A nanobody against choline kinase, swap by swap

The starting design was a nanobody that sat against a patch of helices and loops on choline kinase. Its structures, and every effect on binding described here, came from prediction rather than laboratory measurement.

Target sequence: MKAVILTAGQGTRLRPMTDDFPKCLIPVNGKPIIQYQLECIEKNGIGECIIVVGFKGEMVERHLGSQFGNTKLIYIKNDWFKETNNIYSLWLARHHLLEDIILLEGDVLFKPHLLEEIQRSPHPNLAVVDKFQSPMNGTIISANSGFATDMILKINQPVDFDYRDALKTVNIYTFSRATLQDHLLPALEVLVSEGQTDQFYERAIAQLIAQGDLLLATHLIGNGNWAEIDELEDLRKAEEIVARWAN

Starting nanobody, numbered sequentially along the chain: QVQLQESGGGLVQAGGSLRLSCAVSGSNFRPGAMGWYRQAPGKQREFVASIGTEGRTKYRDSVKGRFTISRDNAKNTVYLQMNSLKPEDTAVYYCNALVELLGPTFVLEMYWGQGTQVTVSS

A model of the two together, with the target as the first chain:
Amino acid sequence: MKAVILTAGQGTRLRPMTDDFPKCLIPVNGKPIIQYQLECIEKNGIGECIIVVGFKGEMVERHLGSQFGNTKLIYIKNDWFKETNNIYSLWLARHHLLEDIILLEGDVLFKPHLLEEIQRSPHPNLAVVDKFQSPMNGTIISANSGFATDMILKINQPVDFDYRDALKTVNIYTFSRATLQDHLLPALEVLVSEGQTDQFYERAIAQLIAQGDLLLATHLIGNGNWAEIDELEDLRKAEEIVARWAN
Amino acid sequence: QVQLQESGGGLVQAGGSLRLSCAVSGSNFRPGAMGWYRQAPGKQREFVASIGTEGRTKYRDSVKGRFTISRDNAKNTVYLQMNSLKPEDTAVYYCNALVELLGPTFVLEMYWGQGTQVTVSS
């Protein structure tokens, strides 16, 4: 199993902090966001992590080097980070997706035991989710009996959408090698070849669910067990949440 | 080692003005974004304003138009000009800086000052 971290973006909502520095290196309680992720990856015996960088990627490489404990770090550059989104970053990593993966974004913090929990899952494909609560915003999942029935990107959510049973994606997934080879990578290639490079990779996941080509289990992480860092005020909240995890 | 030193706090009547300063000192460092946060009694610390090395600013909505953040890169100093002060602006004001530590590896750390009291009487 490999880890994949997508962290090419400019972090514009964290400006001016991100004018000079990539978002994933901003410290939370004195530790870079990406370092919390790498500590969990290494602790769980994951021997390789693919890091897709873009904006200020050379700083990420200088900070982390080629090794984090027992985890080898492999960098892929998205030189088109201003014009593209994470679908393109994931597609650039395609030649490294030859085994089961844990897919992460470089702006999410999560409880220390999450990766242990999802590795114990019998399901080959899994999405980490939380119950939707206002003012959460972004991609949601409708589920039945622990499996996604629909994935609905923000742009496809009407103003009067009923969120009562919706699950918010945490942007953490596992995919089996077979799913990557037979379904996800082909879907990404079609979308990228059609010029859909400014989209979220979740568009490909949503398409596969709707076509009946992907069985995606859900894993509830729970309130207070994760934080997304998008704006300056999110840093204070994240510091409070992370401090409660006691390590 | 990097240290932050605030000054300029005090007691002022509503409608008055104060100017806060925060100097970053040390060796082998380069400050990136600098900013101000505040904490009123019984409340959580909240963002007030920030400024990047090239002058990009960001403000909390409740202080826009009243507060102005600026910086002097030669002195590694950030300023907060606070005009039209209100009693709800009463708080301890903390400066911070996101600092690159210069050396053989890239290290990025957040440093905080000790805080300076601002009290606005009605």
């Amino acid at each position: 199993m490999k880890a994949v971290i997508l962290t090419a973006g400019q972090g514009t909502r964290l400006r001016p902090m991100t004018d000079d520095f990539p978002k994933c290196l901003i410290p939370v309680n004195g530790k870079p966001i990406i370092q919390y992720q790498l500590e969990c990856i290494e602790k769980n015996g994951i021997g390789e992590c693919i890091i897709v960088v873009g904006f200020k990627g050379e700083m990420v490489e200088r900070h982390l080097g080629s090794q984090f404990g027992n985890t080898k770090l492999i960098y892929i550059k998205n030189d088109w980070f201003k014009e593209t989104n994470n679908i393109y970053s994931l597609w650039l990593a395609r030649h490294h997706l030859l085994e089961d993966i844990i897919l992460l974004e470089g702006d999410v913090l999560f409880k220390p035991h999450l990766l242990e929990e999802i590795q114990r899952s019998p399901h080959p494909n899994l999405a980490v989710v939380d119950k939707f609560q206002s003012p959460m915003n972004g991609t949601i999942i409708s589920a039945n009996s622990g499996f996604a029935t629909d994935m609905i990107l923000k742009i496809n959510q009407p103003v009067d959408f009923d969120y009562r049973d919706a699950l918010k994606t945490v942007n953490i997934y596992t995919f089996s090698r077979a799913t990557l080879q037979d379904h996800l990578l082909p879907a990404l290639e079609v979308l990228v070849s059609e010029g859909q490079t400014d989209q979220f990779y979740e568009r490909a996941i949503a398409q596969l669910i709707a076509q009946g080509d992907l069985l995606l289990a859900t894993h509830l992480i729970g309130n207070g067990n994760w934080a997304e860092i998008d704006e300056l005020e999110d840093l204070r909240k994240a510091e409070e949440i992370v401090a409660r995890w006691a390590n | 080692q990097v240290q932050l030193q605030e000054s300029g706090g005090g007691l002022v009547q509503a409608g008055g003005s104060l100017r806060l300063s925060c100097a970053v000192s040390g060796s082998n460092f380069r400050p990136g974004a600098m900013g101000w946060y505040r904490q009123a009694p019984g409340k959580q610390r909240e963002f007030v304003a920030s400024i990047g090395t090239e002058g990009r600013t960001k403000y909390r909505d409740s202080v826009k138009g009243r507060f102005t953040i600026s910086r002097d890169n030669a002195k590694n100093t950030v300023y907060l000009q606070m005009n039209s002060l209100k009693p709800e602006d009463t708080a301890v004001y903390y400066c911070n800086a996101l600092v690159e530590l210069l050396g053989p590896t890239f290290v990025l750390e957040m440093y905080w000052g000790q805080g300076t009291q601002v009290t606005v009487s009605s």

The nanobody's CDR3 loop laid Leu98, Phe106, Leu108 and Met110 across a largely hydrophobic surface that included the target's Met17, Phe21, Leu25 and Pro27. In CDR2, Thr53 hydrogen-bonded to the target's Asp20 and Arg56 formed a salt bridge with its Asp19. Each round made swaps in the baseline, the best design up to then.

Round one tried Arg30Lys/Gly32Pro in CDR1, and predicted affinity fell sharply. Arg30 had made no lasting contact, while Gly32 had brushed the target's Asp20 and Phe21. The variant could not be placed reliably, perhaps because proline restricted a backbone that glycine had left flexible.

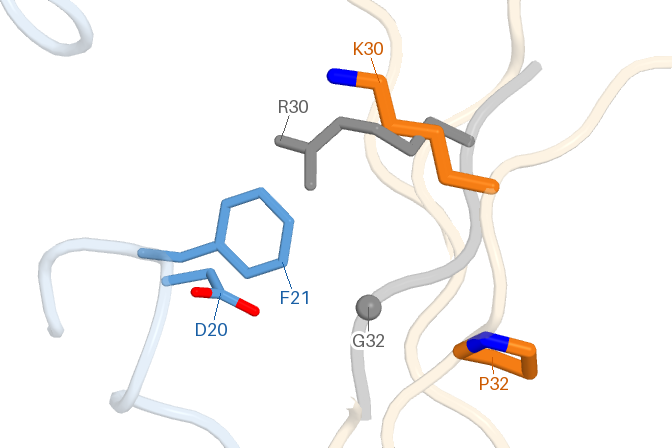
Gly32Pro/Arg30Lys near the target's Asp20 and Phe21, with old side chains gray, new ones orange and target residues blue. Each close-up shows one of several predicted models, with close polar atoms joined by dashes; the text follows the consensus of the predictions, so the two can differ.

With Gly52Ser/Met110Leu in round two, computed binding went far down. Gly52 in CDR2 had grazed the target's Pro16 and Asp19, and Met110 had rested on its Met17. No dependable complex emerged. Serine may have crowded the interface, or branched leucine may have fitted less well than flexible methionine.

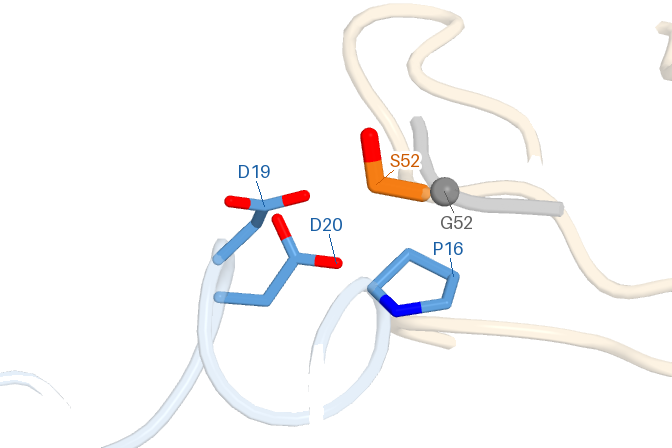
Gly52Ser beside the target's Pro16, Asp19 and Asp20.

Round three brought Glu109Val in CDR3, and predicted affinity rose. Both side chains only skimmed the target's Pro27, so the contacts did not explain the gain. Val109 joined the baseline.

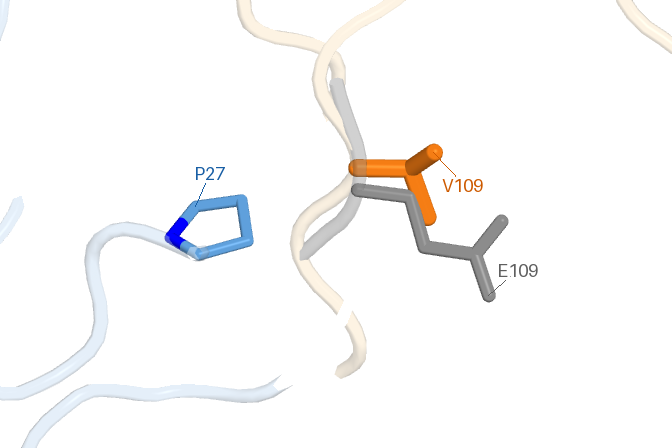
Glu109Val beside the target's Pro27.

Asn96Met, in round four, left computed binding essentially unchanged. Methionine reached from CDR3 to the target's Met17, where asparagine had made no regular contact, but an extra hydrophobic contact was evidently not enough. The baseline kept Asn96.

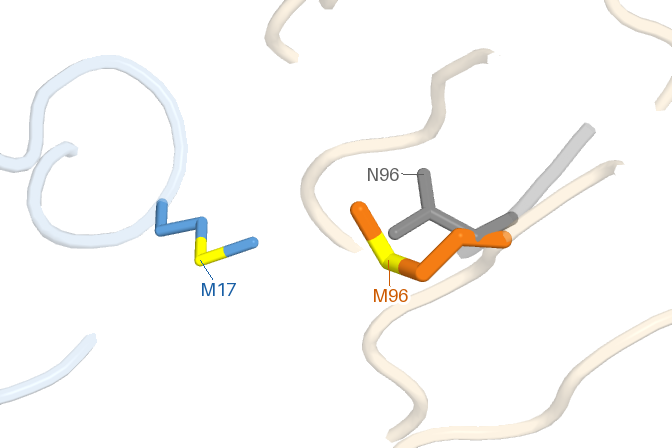
Asn96Met near the target's Met17.

Round five combined Ala33Val/Glu54Ser/Met110Trp, and computed binding went up. Val33 in CDR1 kept alanine's contacts with the target's Pro16 and Met17, and position 54 in CDR2 stayed disengaged. Trp110 retained the target's Met17, added its Pro27 and hydrogen-bonded to that proline's backbone. Elsewhere, Thr53 settled against the target's Asp20, while Ser50 and Lys58 lost contacts. Tryptophan, with its broad ring and hydrogen-bond donor, was a plausible contributor, though it was not tried alone. All three swaps were carried forward.

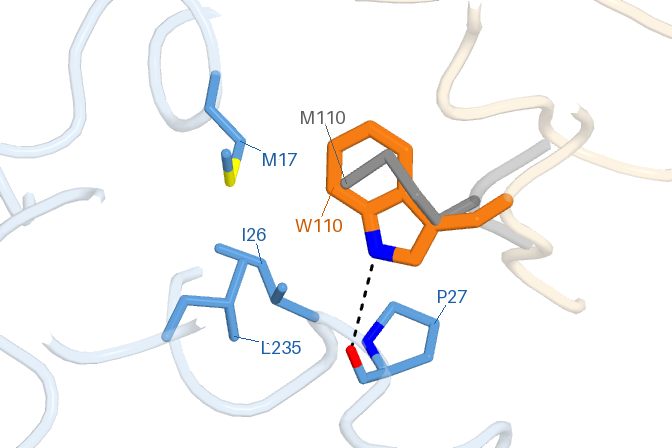
Met110Trp among the target's Met17, Ile26, Pro27 and Leu235.

In round six, Arg56Pro/Leu98Phe/Glu100Ile sent predicted affinity steeply down, and the complex became uncertain. Proline could not replace Arg56's salt bridge to the target's Asp19, and phenylalanine may have been too bulky where Leu98 met the target's Phe21 and Pro27. Glu100 had no consistent contact in that baseline.

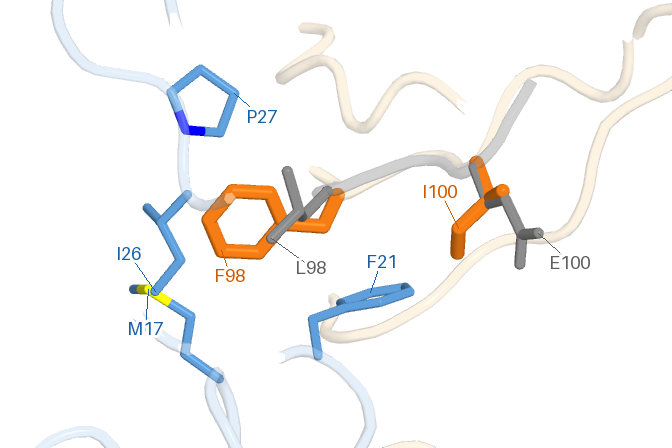
Leu98Phe/Glu100Ile, overlaid on the earlier design's pose, with the target's Met17, Phe21, Ile26 and Pro27.

Predicted affinity rose with round seven's Thr53Arg/Leu108Ile. Arg53 lay against the target's Asp20 without threonine's hydrogen bond, and Ile108 met the target's Phe21, Leu25 and Pro27 just as leucine had. A positive charge near aspartate or a subtly better hydrophobic fit might have helped, but the contacts showed no clear cause. Both swaps entered the baseline.

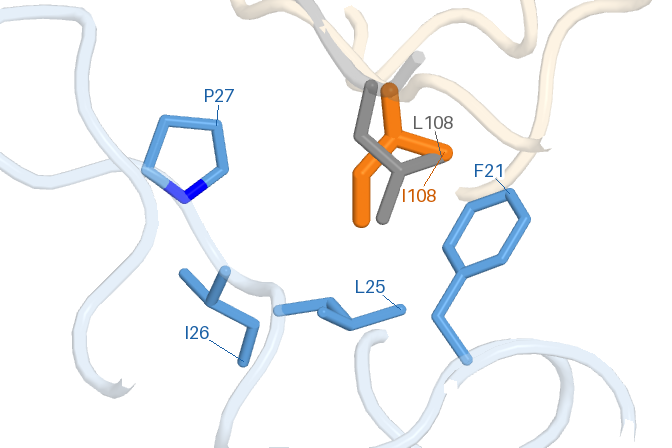
Leu108Ile with the target's Phe21, Leu25, Ile26 and Pro27.

Round eight tested Gly32Ala/Leu98Ile/Phe106Asp, and computed binding went down heavily, with no trustworthy placement. Phe106 had spanned the target's Phe21, Leu25, Met59, Arg62 and His63. A short, charged aspartate was unlikely to cover that partly oily surface, although the added methyl at 32 or altered branching at 98 could also have hurt.

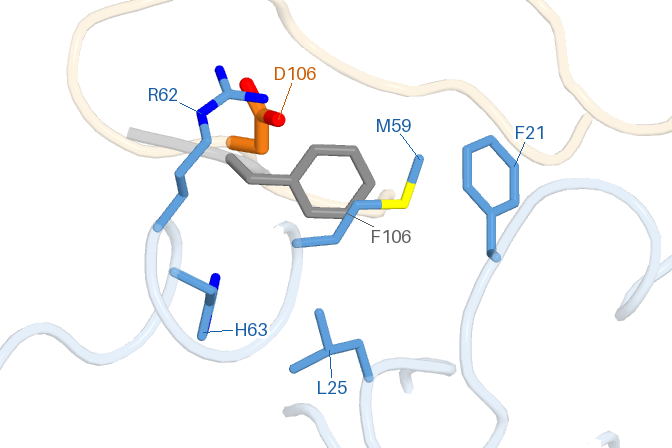
Phe106Asp, overlaid on the earlier design's pose, with the target's Phe21, Leu25, Met59, Arg62 and His63.

Round nine made the single swap Trp110Leu, and predicted affinity fell a long way. Leucine lost the target's Met17 and the backbone hydrogen bond, and only grazed its Pro27. Phe106 also came away from the target's Phe21 and Leu25, and Ile108 from its Pro27. This isolated position 110 and suggested that tryptophan helped seat the rest of CDR3.

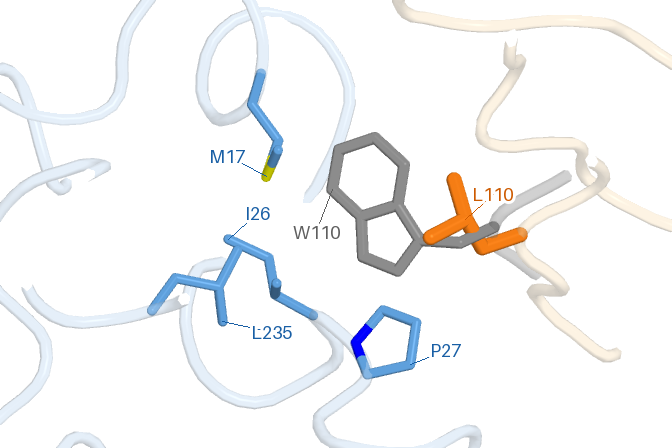
Trp110Leu among the target's Met17, Ile26, Pro27 and Leu235.

Gly32Met/Leu98Met/Val109Phe followed in round ten, and computed binding went down steeply. No convincing complex was modelled. Positions 32 and 109 had only skirted the target, and larger side chains there may have found no room. Methionine may also have matched the target's Phe21 and Pro27 less well than Leu98.

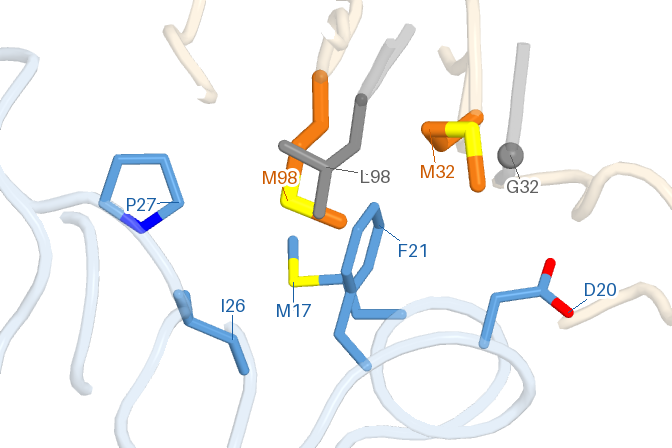
Leu98Met/Gly32Met with the target's Met17, Asp20, Phe21, Ile26 and Pro27.

For Arg53His/Arg56Tyr/Phe106Ile, in round eleven, predicted affinity fell markedly. His53 made a backbone hydrogen bond with the target's Asp20, and Ser50 regained its Pro16. Tyr56 stayed against the target's Arg15 and Pro16 but lacked the salt bridge. Ile106 held the target's Arg62 and His63 while losing its Phe21, Leu25 and Met59, suggesting that a smaller hydrophobic side chain could not span the site.

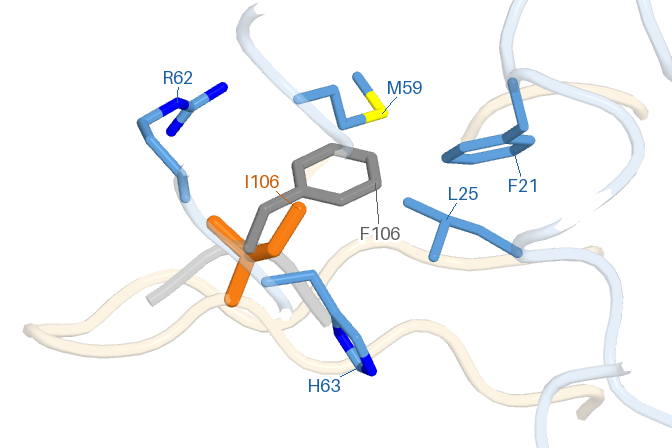
Phe106Ile with the target's Phe21, Leu25, Met59, Arg62 and His63.

Round twelve introduced Gly32Asn/Leu98Ala/Thr105Leu, and computed binding went far down, leaving the pose unresolved. Alanine probably left a gap where Leu98 had met the target's Phe21 and Pro27, and asparagine may have crowded glycine's place. Thr105 in CDR3 had made only glancing contact with the target's Arg62.

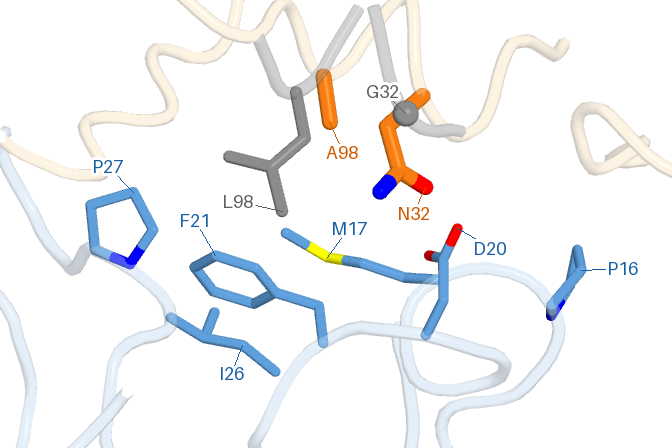
Gly32Asn/Leu98Ala with the target's Pro16, Met17, Asp20, Phe21, Ile26 and Pro27.

Gly52Arg/Phe106Tyr/Ile108Asn, round thirteen, brought a large fall in predicted affinity and no reliable complex. Arginine added bulk beside the target's Pro16, tyrosine added a hydroxyl to the ring at 106, and asparagine put a polar amide where Ile108 had met the target's hydrophobic Phe21, Leu25 and Pro27. Any of these could have been responsible.

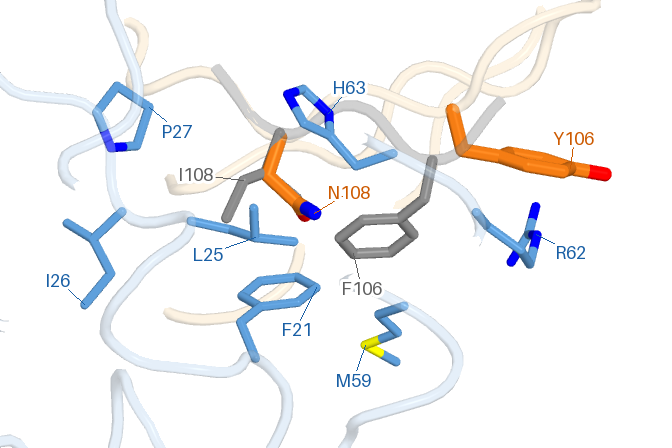
Phe106Tyr/Ile108Asn, overlaid on the earlier design's pose, with the target's Phe21, Leu25, Ile26, Pro27, Met59, Arg62 and His63.

In round fourteen, Val107Tyr/Ile108Trp/Trp110Phe took computed binding sharply down. Tyr107, like valine, only brushed the target's His63. Trp108 kept the target's Phe21 but traded its Leu25 and Pro27 for Met59. Phe110 touched the target's Met17, Pro27 and Leu235, yet its ring could not donate tryptophan's hydrogen bond. Glu100 and Phe106 lost hydrophobic contacts too, as though the reshuffled bulk had unseated CDR3.

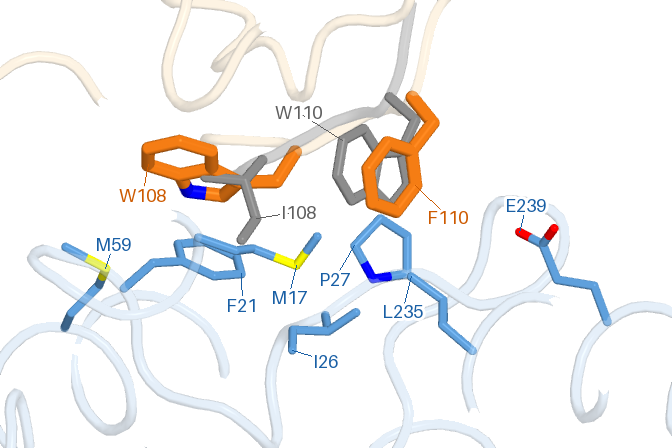
Trp110Phe/Ile108Trp with the target's Met17, Phe21, Ile26, Pro27, Met59, Leu235 and Glu239.

Round fifteen changed CDR2 with Ser50Ile/Arg53Trp/Arg56Gln, and predicted affinity fell greatly. Ile50 pressed against the target's Pro16 and Leu232, and Trp53 made a backbone hydrogen bond with its Asp20. Neutral Gln56 lost the salt bridge and hardly reached the target, while Val33 slipped off the target's Pro16 and both Glu100 and Phe106 left its Phe21. The new contacts apparently could not offset those losses.

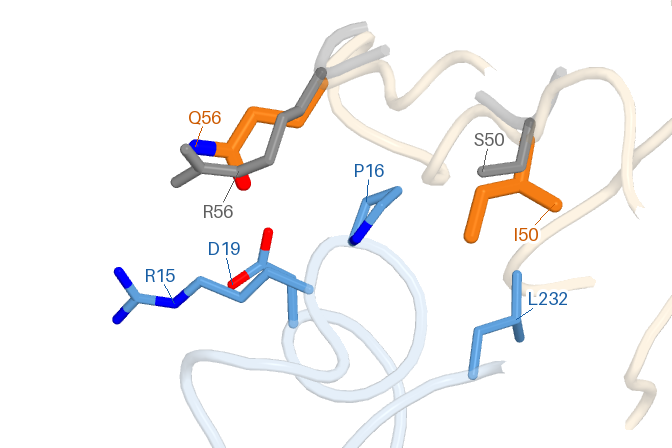
Arg56Gln/Ser50Ile with the target's Arg15, Pro16, Asp19 and Leu232.

The best design overall was the baseline from round seven, carrying Ala33Val/Thr53Arg/Glu54Ser/Leu108Ile/Glu109Val/Met110Trp. Its interface was modelled with confidence, and its predicted affinity stood far above that of the start.

Final nanobody: QVQLQESGGGLVQAGGSLRLSCAVSGSNFRPGVMGWYRQAPGKQREFVASIGRSGRTKYRDSVKGRFTISRDNAKNTVYLQMNSLKPEDTAVYYCNALVELLGPTFVIVWYWGQGTQVTVSS

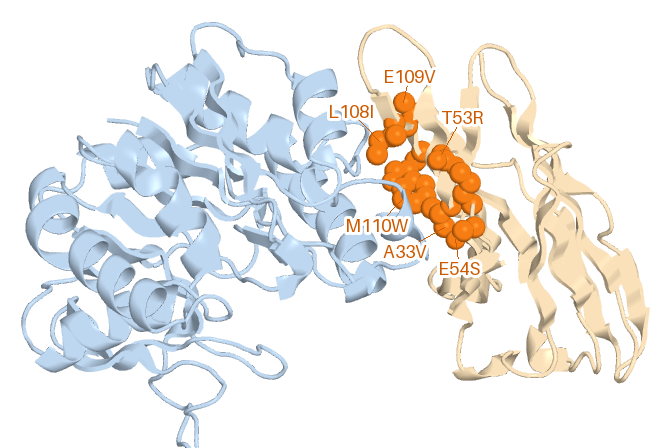
The whole final complex, with the target pale blue, the nanobody pale orange and side chains that differ from the start as orange spheres.

For this target, the predictions favored a well-fitted hydrophobic CDR3. The clearest preference was tryptophan over leucine at 110, covering the target's Met17 and Pro27 and hydrogen-bonding to the backbone. Phenylalanine at 106, leucine at 98 and isoleucine at 108 gathered around the target's Phe21, with valine favored over glutamate at 109. Outside CDR3, Val33 covered the target's Pro16 and Met17, framework Phe47 met its Leu232, and Arg53 and Arg56 faced its Asp20 and Asp19. Arg56 made its salt bridge despite the like charge of the target's nearby Arg15.

The predictions disfavored replacing Gly32, Gly52, Arg56, Leu98 or Phe106, and putting a polar or very bulky side chain at 108. Those swaps always came with others, so each remained a caution rather than an isolated effect.